The target is an archease domain-containing protein from Planctomycetota: MRSENSLSGLCPGRITFRVTSGYELFDHTADLGIRGFGRTSAEIVEAMTAGFYAAVGGLALREGGETCRVTVAGDDEAVLLRDYLAVLLLRLERQLQVLKIDRVVRFGGGELSVEGTWREVDEGRSEFCAR

The starting design is a 67-residue minibinder: MSSRRKHAYLLFSKRAAERLRRKLGISFAPLLSGRAPMYIFVGELSEEEEREIDELIREILEEARRA

The two are predicted to dock like this:
């Protein structure tokens, strides 16, 4: 039986093995952190985005959404990723929206730019993980 | 030895970030947010470094379980 759930594969506790890219959550009783890995910088952005939302919970999404481009600037990949994730966090906190990535446009040269869609979280059908 | 991959870590603990810095020389950039401090690293790691991080993470989690 298959249930329709666009983020079901991102719930904490699901194990991802032996892929060229992906993410892991590592905690026992409280979130300690998120690991993302990949061969390219674009794969890192995708993995950390997926891991970030997986740490929040099993988020059900409404259909549709608003296309967007998220851009941050800085000298350092860690700073770029940090500021990008801060944008995602703020959007989720204030508007209950998550980013569905269509493509990582640029991650380098002082910029991280991602094209995608802001998707509405269906709060009534979502399970938020206890931290 | 040549199978290095790009990795990113987001840690919610300053102590964990400090332990990784000391053991492996991995530096974490703090988030500038005033709410919840988070620590981010992006870089390439060897398979040996990955195993050392996994071991350290297990130690941290075991310490938290006993507390």

The binder's first strand pairs, backbone to backbone, with the target strand from L32 to G38. Its other strands meet the target helix carrying E77, A78, L81 and R82, while its second helix lies against target F26, L32 and R35. All structures here are modelled, and all effects on binding are predicted from those models rather than measured. Each step mutates the best binder so far, the baseline.

We begin with R5→L, L10→V and A29→L. Binder R5 rests on target F37, L10 on target I34, and A29 just grazes target A78. Does this variant retain less predicted affinity than the baseline? No, about the same, so the baseline stays. L5 shifts to target R39, V10 adds target M48, and L29 covers target A78 and V79, with no net benefit.

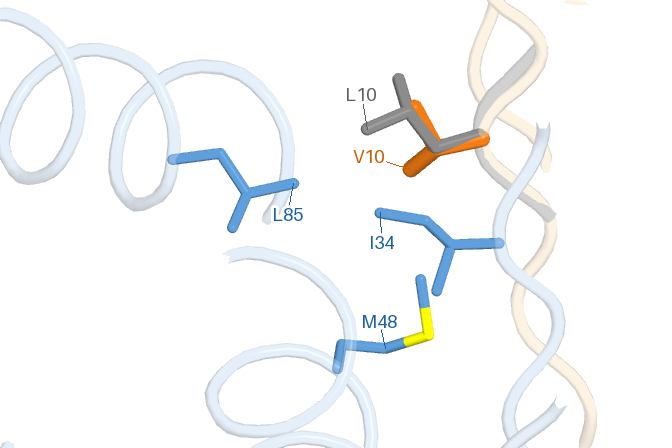
L10→V, with the old side chain gray, the new one orange, and target I34, M48 and L85 blue. In every panel, a dashed line is a polar contact in that particular model; only those that persist from model to model count as bonds in the text.

Binder L11 touches target F26, F12 lies along target D31 to G33, and D54 forms a salt bridge with target R35. How would L11→Y, F12→M and D54→L change the interaction? They are predicted to weaken it. No reliable bound structure emerges, so blaming the lost F12 ring or the lost charge would be guesswork.

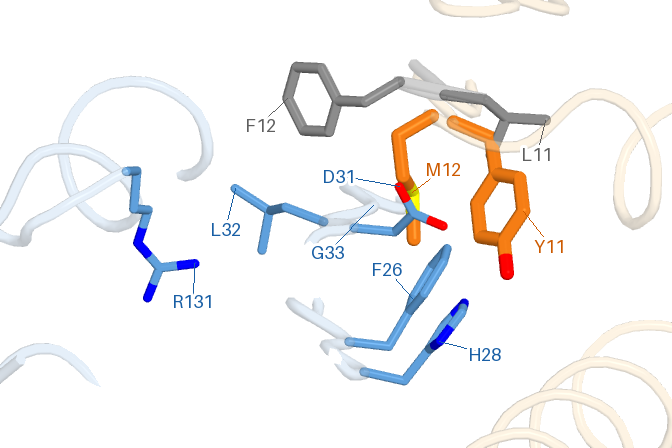
F12→M and L11→Y near target F26, D31, L32 and G33.

Binder K6 hydrogen-bonds to target S41, leans on target I44 and pairs with target E77, while L10 touches target I34. Do K6→H and L10→H help or harm predicted binding? They harm it. Again the binder cannot be placed with confidence. Histidine, shorter than lysine and mostly uncharged, may be a poor partner for E77.

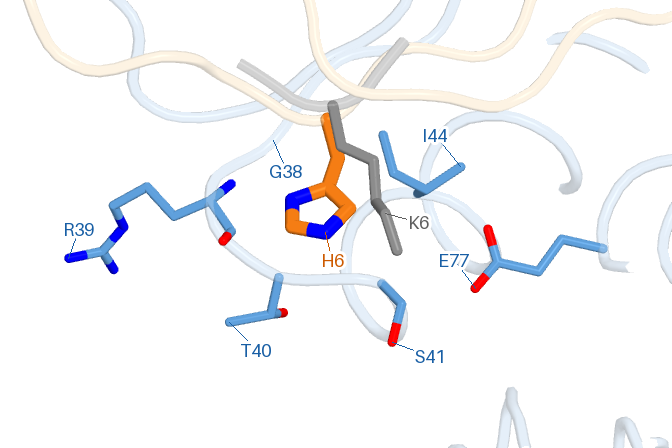
K6→H beside target S41, I44 and E77.

Now take L10→Q and L11→V, replacing leucines that meet target I34 and F26. Is less affinity expected? Yes, less. Both new residues keep those partners and binder S13 gains target D31, but F12 slips off target D31 and G33, and I60 off target L32. Looser packing at this end of the strand may be the cost.

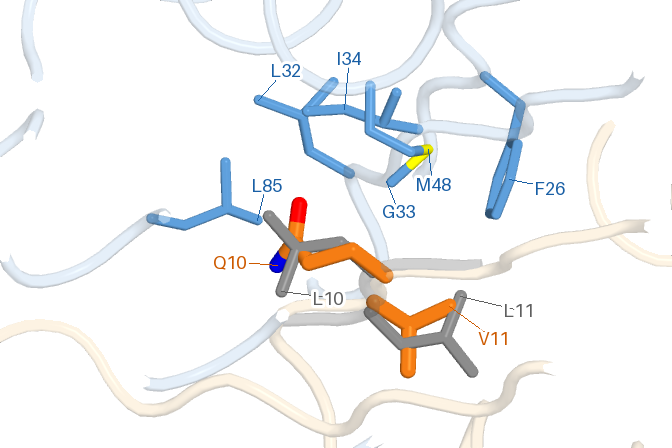
L10→Q and L11→V with target F26, I34 and M48.

Binder H7 lies against target R35 and F37, L11 against target F26, and the P30 backbone hydrogen-bonds to target R82. What would H7→V, L11→Y and P30→Q do? They would weaken the modelled interaction. Y11 and Q30 preserve their contacts, but V7 reaches only F37, and binder Y9 leaves F26. Thinner coverage of the target's sheet is a plausible reason.

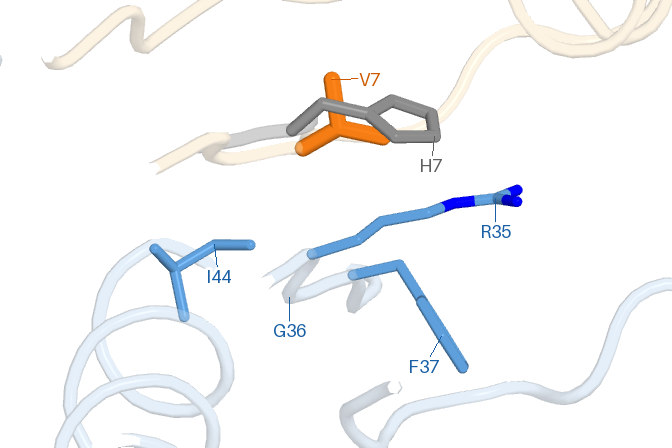
H7→V next to target R35 and F37.

Consider P30→V with L61→A. The proline makes that backbone bond to target R82, and the leucine, on the second helix, touches target D27 and L32. Help or harm? The prediction is a large gain, and this becomes the baseline. V30 only brushes R82 and A61 keeps just L32, yet binder F12 now reaches target A30 and A55, and A29 settles onto target A78. Perhaps the binder seats itself better overall, though neither mutation can be credited alone.

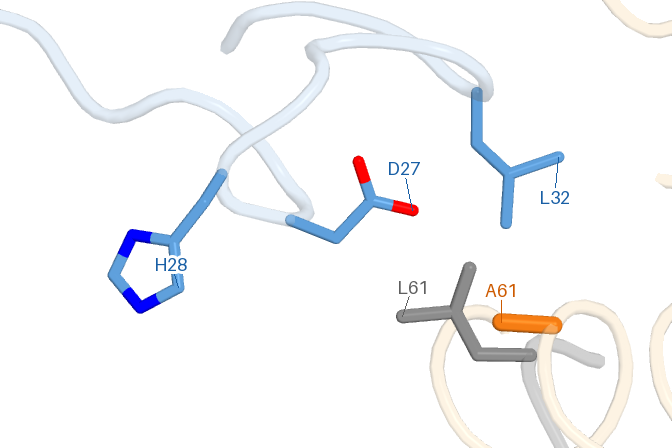
L61→A beside target D27, H28 and L32.

With V30 and A61 carried forward, try Y9→W, A29→L and V30→T. Y9 covers target F26 and R35, A29 fits against target A78, V79 and R82, and V30 skims R82. Does computed affinity fall? Yes, it does. W9 finds no new partner, L29 loses R82, and binder L10 and I40 lose their packing against target I34 and L81, respectively. The added bulk may disturb the fit.

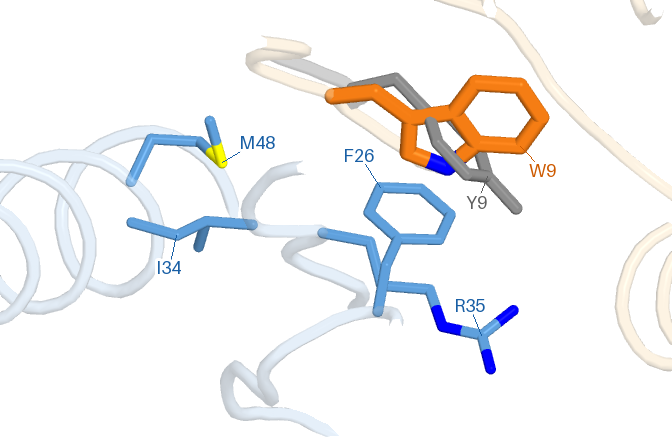
Y9→W with target F26, I34 and R35.

K6 engages target S41, I44 and E77, and A29 sits on the target helix. How would K6→Y and A29→V affect the interaction? They are expected to weaken it. V29 keeps all of alanine's partners, whereas Y6 lies against target T40 and I44 without the S41 hydrogen bond or E77 salt bridge. Those missing polar links seem the likelier cause.

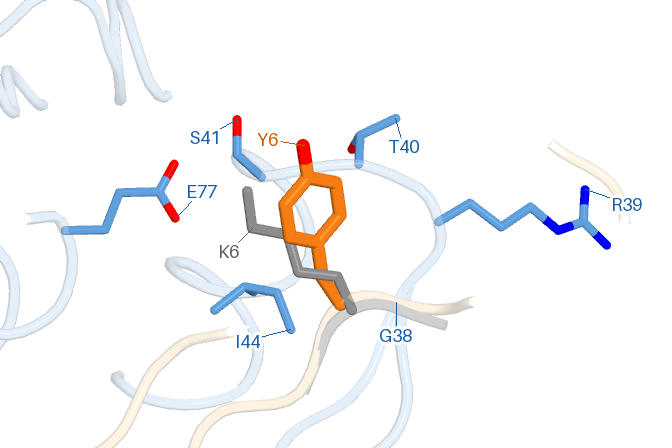
K6→Y among target T40, S41, I44 and E77.

Suppose that same lysine changes through K6→T, together with V42→H, where valine meets target E77, A78 and L81. Is that good or bad for predicted binding? Bad. H42 adds target F107 and binder L10 gains target F52 and L85, but T6 has no link to S41 or E77. Extra packing apparently fails to make up the difference.

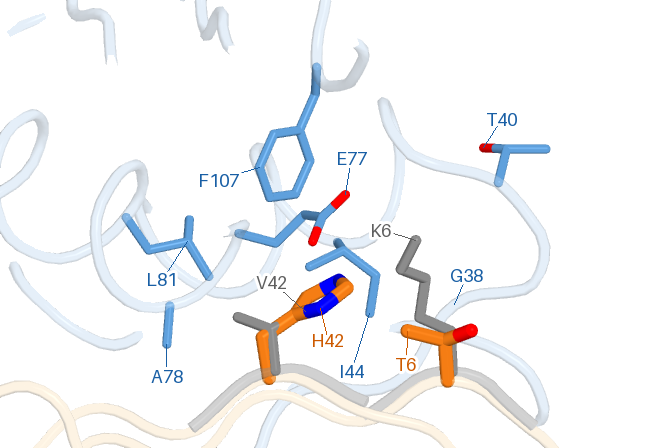
K6→T and V42→H with target I44, E77, L81 and F107.

Binder R5 now only grazes target V19, F37 and G38, Y9 rests on target F26 and R35, and D54 pairs with that arginine. Do R5→W, Y9→F and D54→A leave less predicted affinity? Yes. W5 spreads across target R18 to T20 and F37 to R39, and F9 keeps its partners, but the salt bridge goes and binder H7 leaves F37. These losses may outweigh the tryptophan's broad contact.

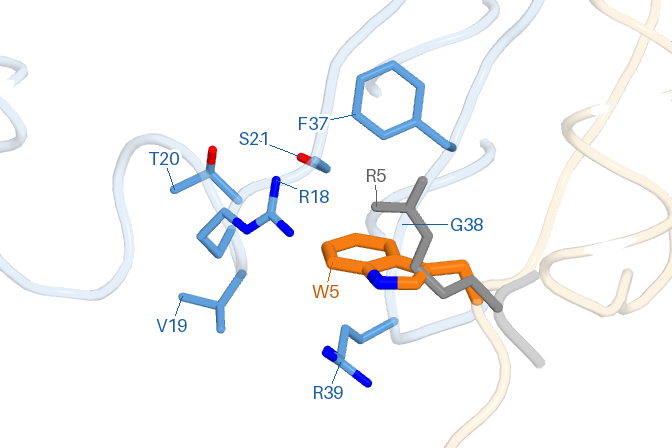
R5→W near target R18, V19, F37 and R39.

What would K6→F and L31→P do, given that the lysine bonds to target S41 and E77 and the leucine lies on target R82 and A86? They would greatly weaken the computed interaction. F6 touches target R39 and I44 but makes neither polar link, and P31 scarcely reaches R82. Proline, lacking a backbone NH, may also distort the binder's second strand.

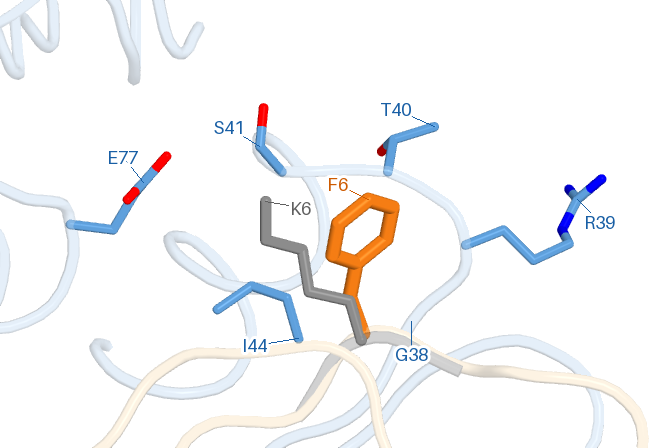
K6→F beside target R39, S41, I44 and E77.

A29 contacts target A78, V79 and R82, and V42 contacts target E77, A78 and L81. Do A29→N and V42→F help or hurt? They hurt, by prediction. N29 barely holds its neighbours, while F42 extends to target S41, I44 and F107. Binder K6, although unchanged, loses its bonds to S41 and E77, which suggests that the ring crowds it aside.

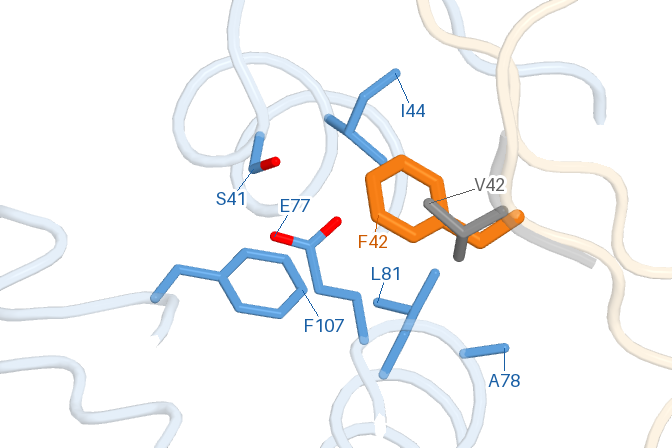
V42→F among target S41, I44, E77 and F107.

The binder has its own R35, in a loop, which touches target R131 and hydrogen-bonds to its backbone. Binder D54 pairs with the target's R35. Is the variant with R35→H and D54→E expected to hold less tightly? No, about as tightly, and the baseline stands. H35 still touches R131 without the hydrogen bond, and E54 preserves the salt bridge, so either acid seems to serve.

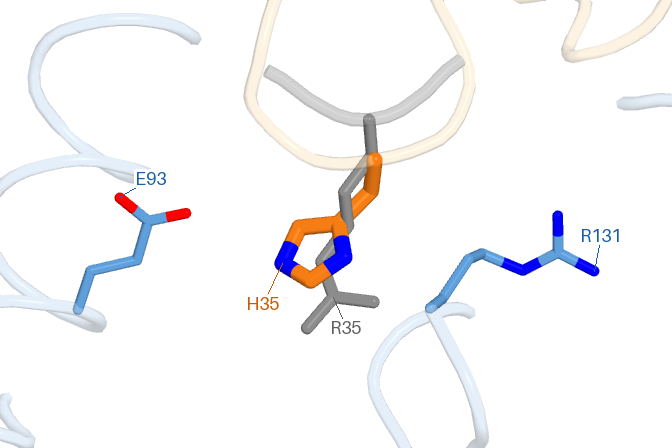
Binder R35→H with target E93 and R131.

Binder H7 touches target F37, L10 sits against target I34, and I60 brushes target L32. How would H7→Y, L10→T and I60→V alter the interaction? They are predicted to strengthen it, and all three enter the baseline. Y7 spans target R35 and F37, T10 keeps the backbone bond to I34, and V60 has no steady partner. The larger ring may cover the sheet better, and threonine suits strands, but their effects are not separated.

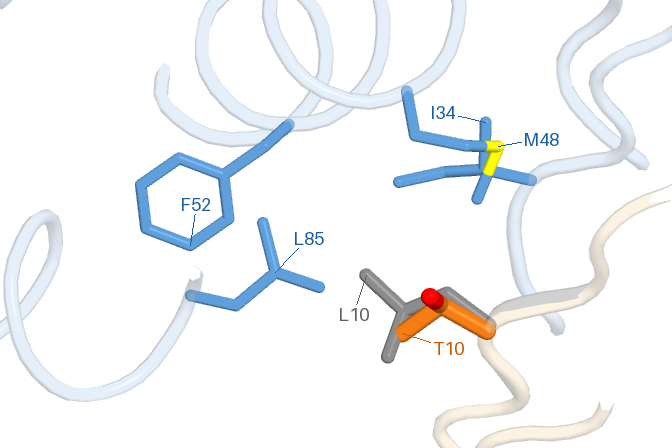
L10→T with target I34, M48, F52 and L85.

Binder S13, in a loop, lightly touches target L32, while A16, on the first helix, has no lasting target contact. Do S13→D and A16→L help or harm modelled binding? They help, and both are carried forward. D13 and L16 press against L32, as does binder V60, while Y9 regains a hydrogen bond to target R35. Enclosing the target's hydrophobic leucine probably contributes.

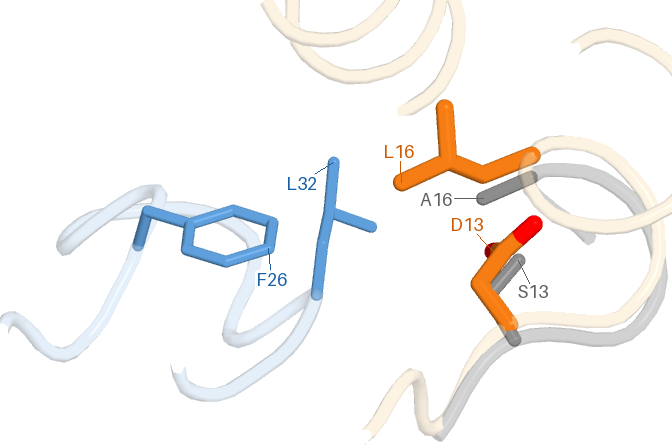
S13→D and A16→L near target F26 and L32.

Binder A8 pairs its backbone with target G36 and faces target M48, and A29 rests on target A78, V79 and R82. Do A8→D and A29→L lower predicted affinity? Yes, sharply. No dependable pose remains to inspect. Since L29 appeared earlier with no change or a milder loss, suspicion falls on placing a charge against nonpolar M48, though that is unproven.

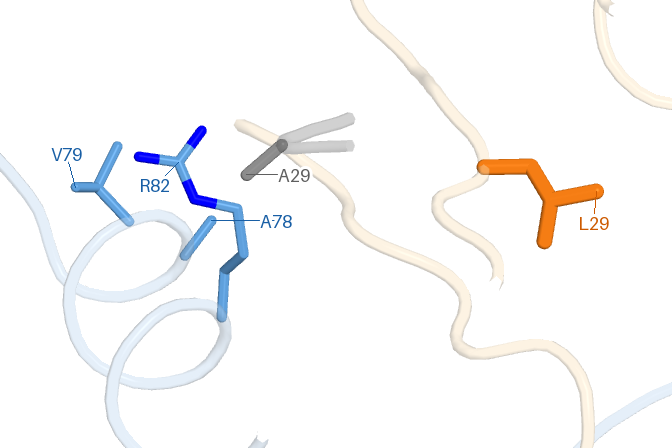
A29→L, laid onto the earlier design's pose, beside target A78, V79 and R82.

The best design carries H7→Y, L10→T, S13→D, A16→L, P30→V, I60→V and L61→A. It has a confidently modelled interface and is predicted to bind far better than the start: MSSRRKYAYTLFDKRLAERLRRKLGISFAVLLSGRAPMYIFVGELSEEEEREIDELIREVAEEARRA

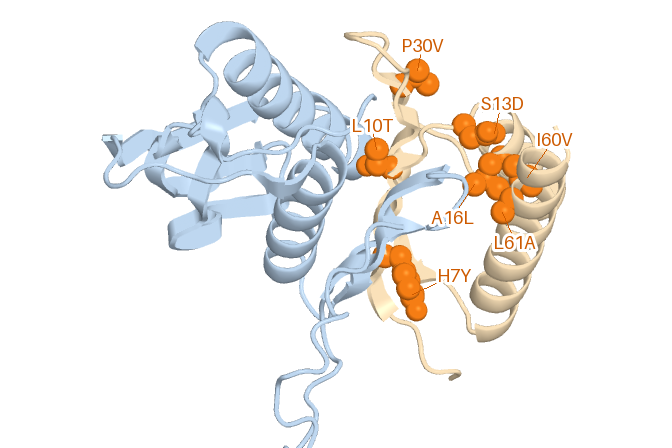
The final complex, with the target pale blue, the binder pale orange, and side chains that differ from the start as orange spheres.

So what does this target want? The predictions favor a strand whose positions 6, 8, 10 and 12 pair with the backbone of target G38, G36, I34 and L32. Along it, they favor lysine at 6 for target S41 and E77, alanine at 8 against target M48, and aromatic rings at 7, 9 and 12. Position 10 accepts a small branched residue.

Around that strand, they favor hydrophobic cover for target L32 from binder 16 and 60, an acid at 54 for target R35, and modest nonpolar side chains at 29, 31, 40 and 42 against the target helix. Valine at 30 with alanine at 61 brings the largest predicted gain. They disfavor replacing K6, a charge at 8, proline at 31 and rings at 42, although each warning rests on mutations made in combination. More contact at one position is not expected to pay if it displaces the polar links already there.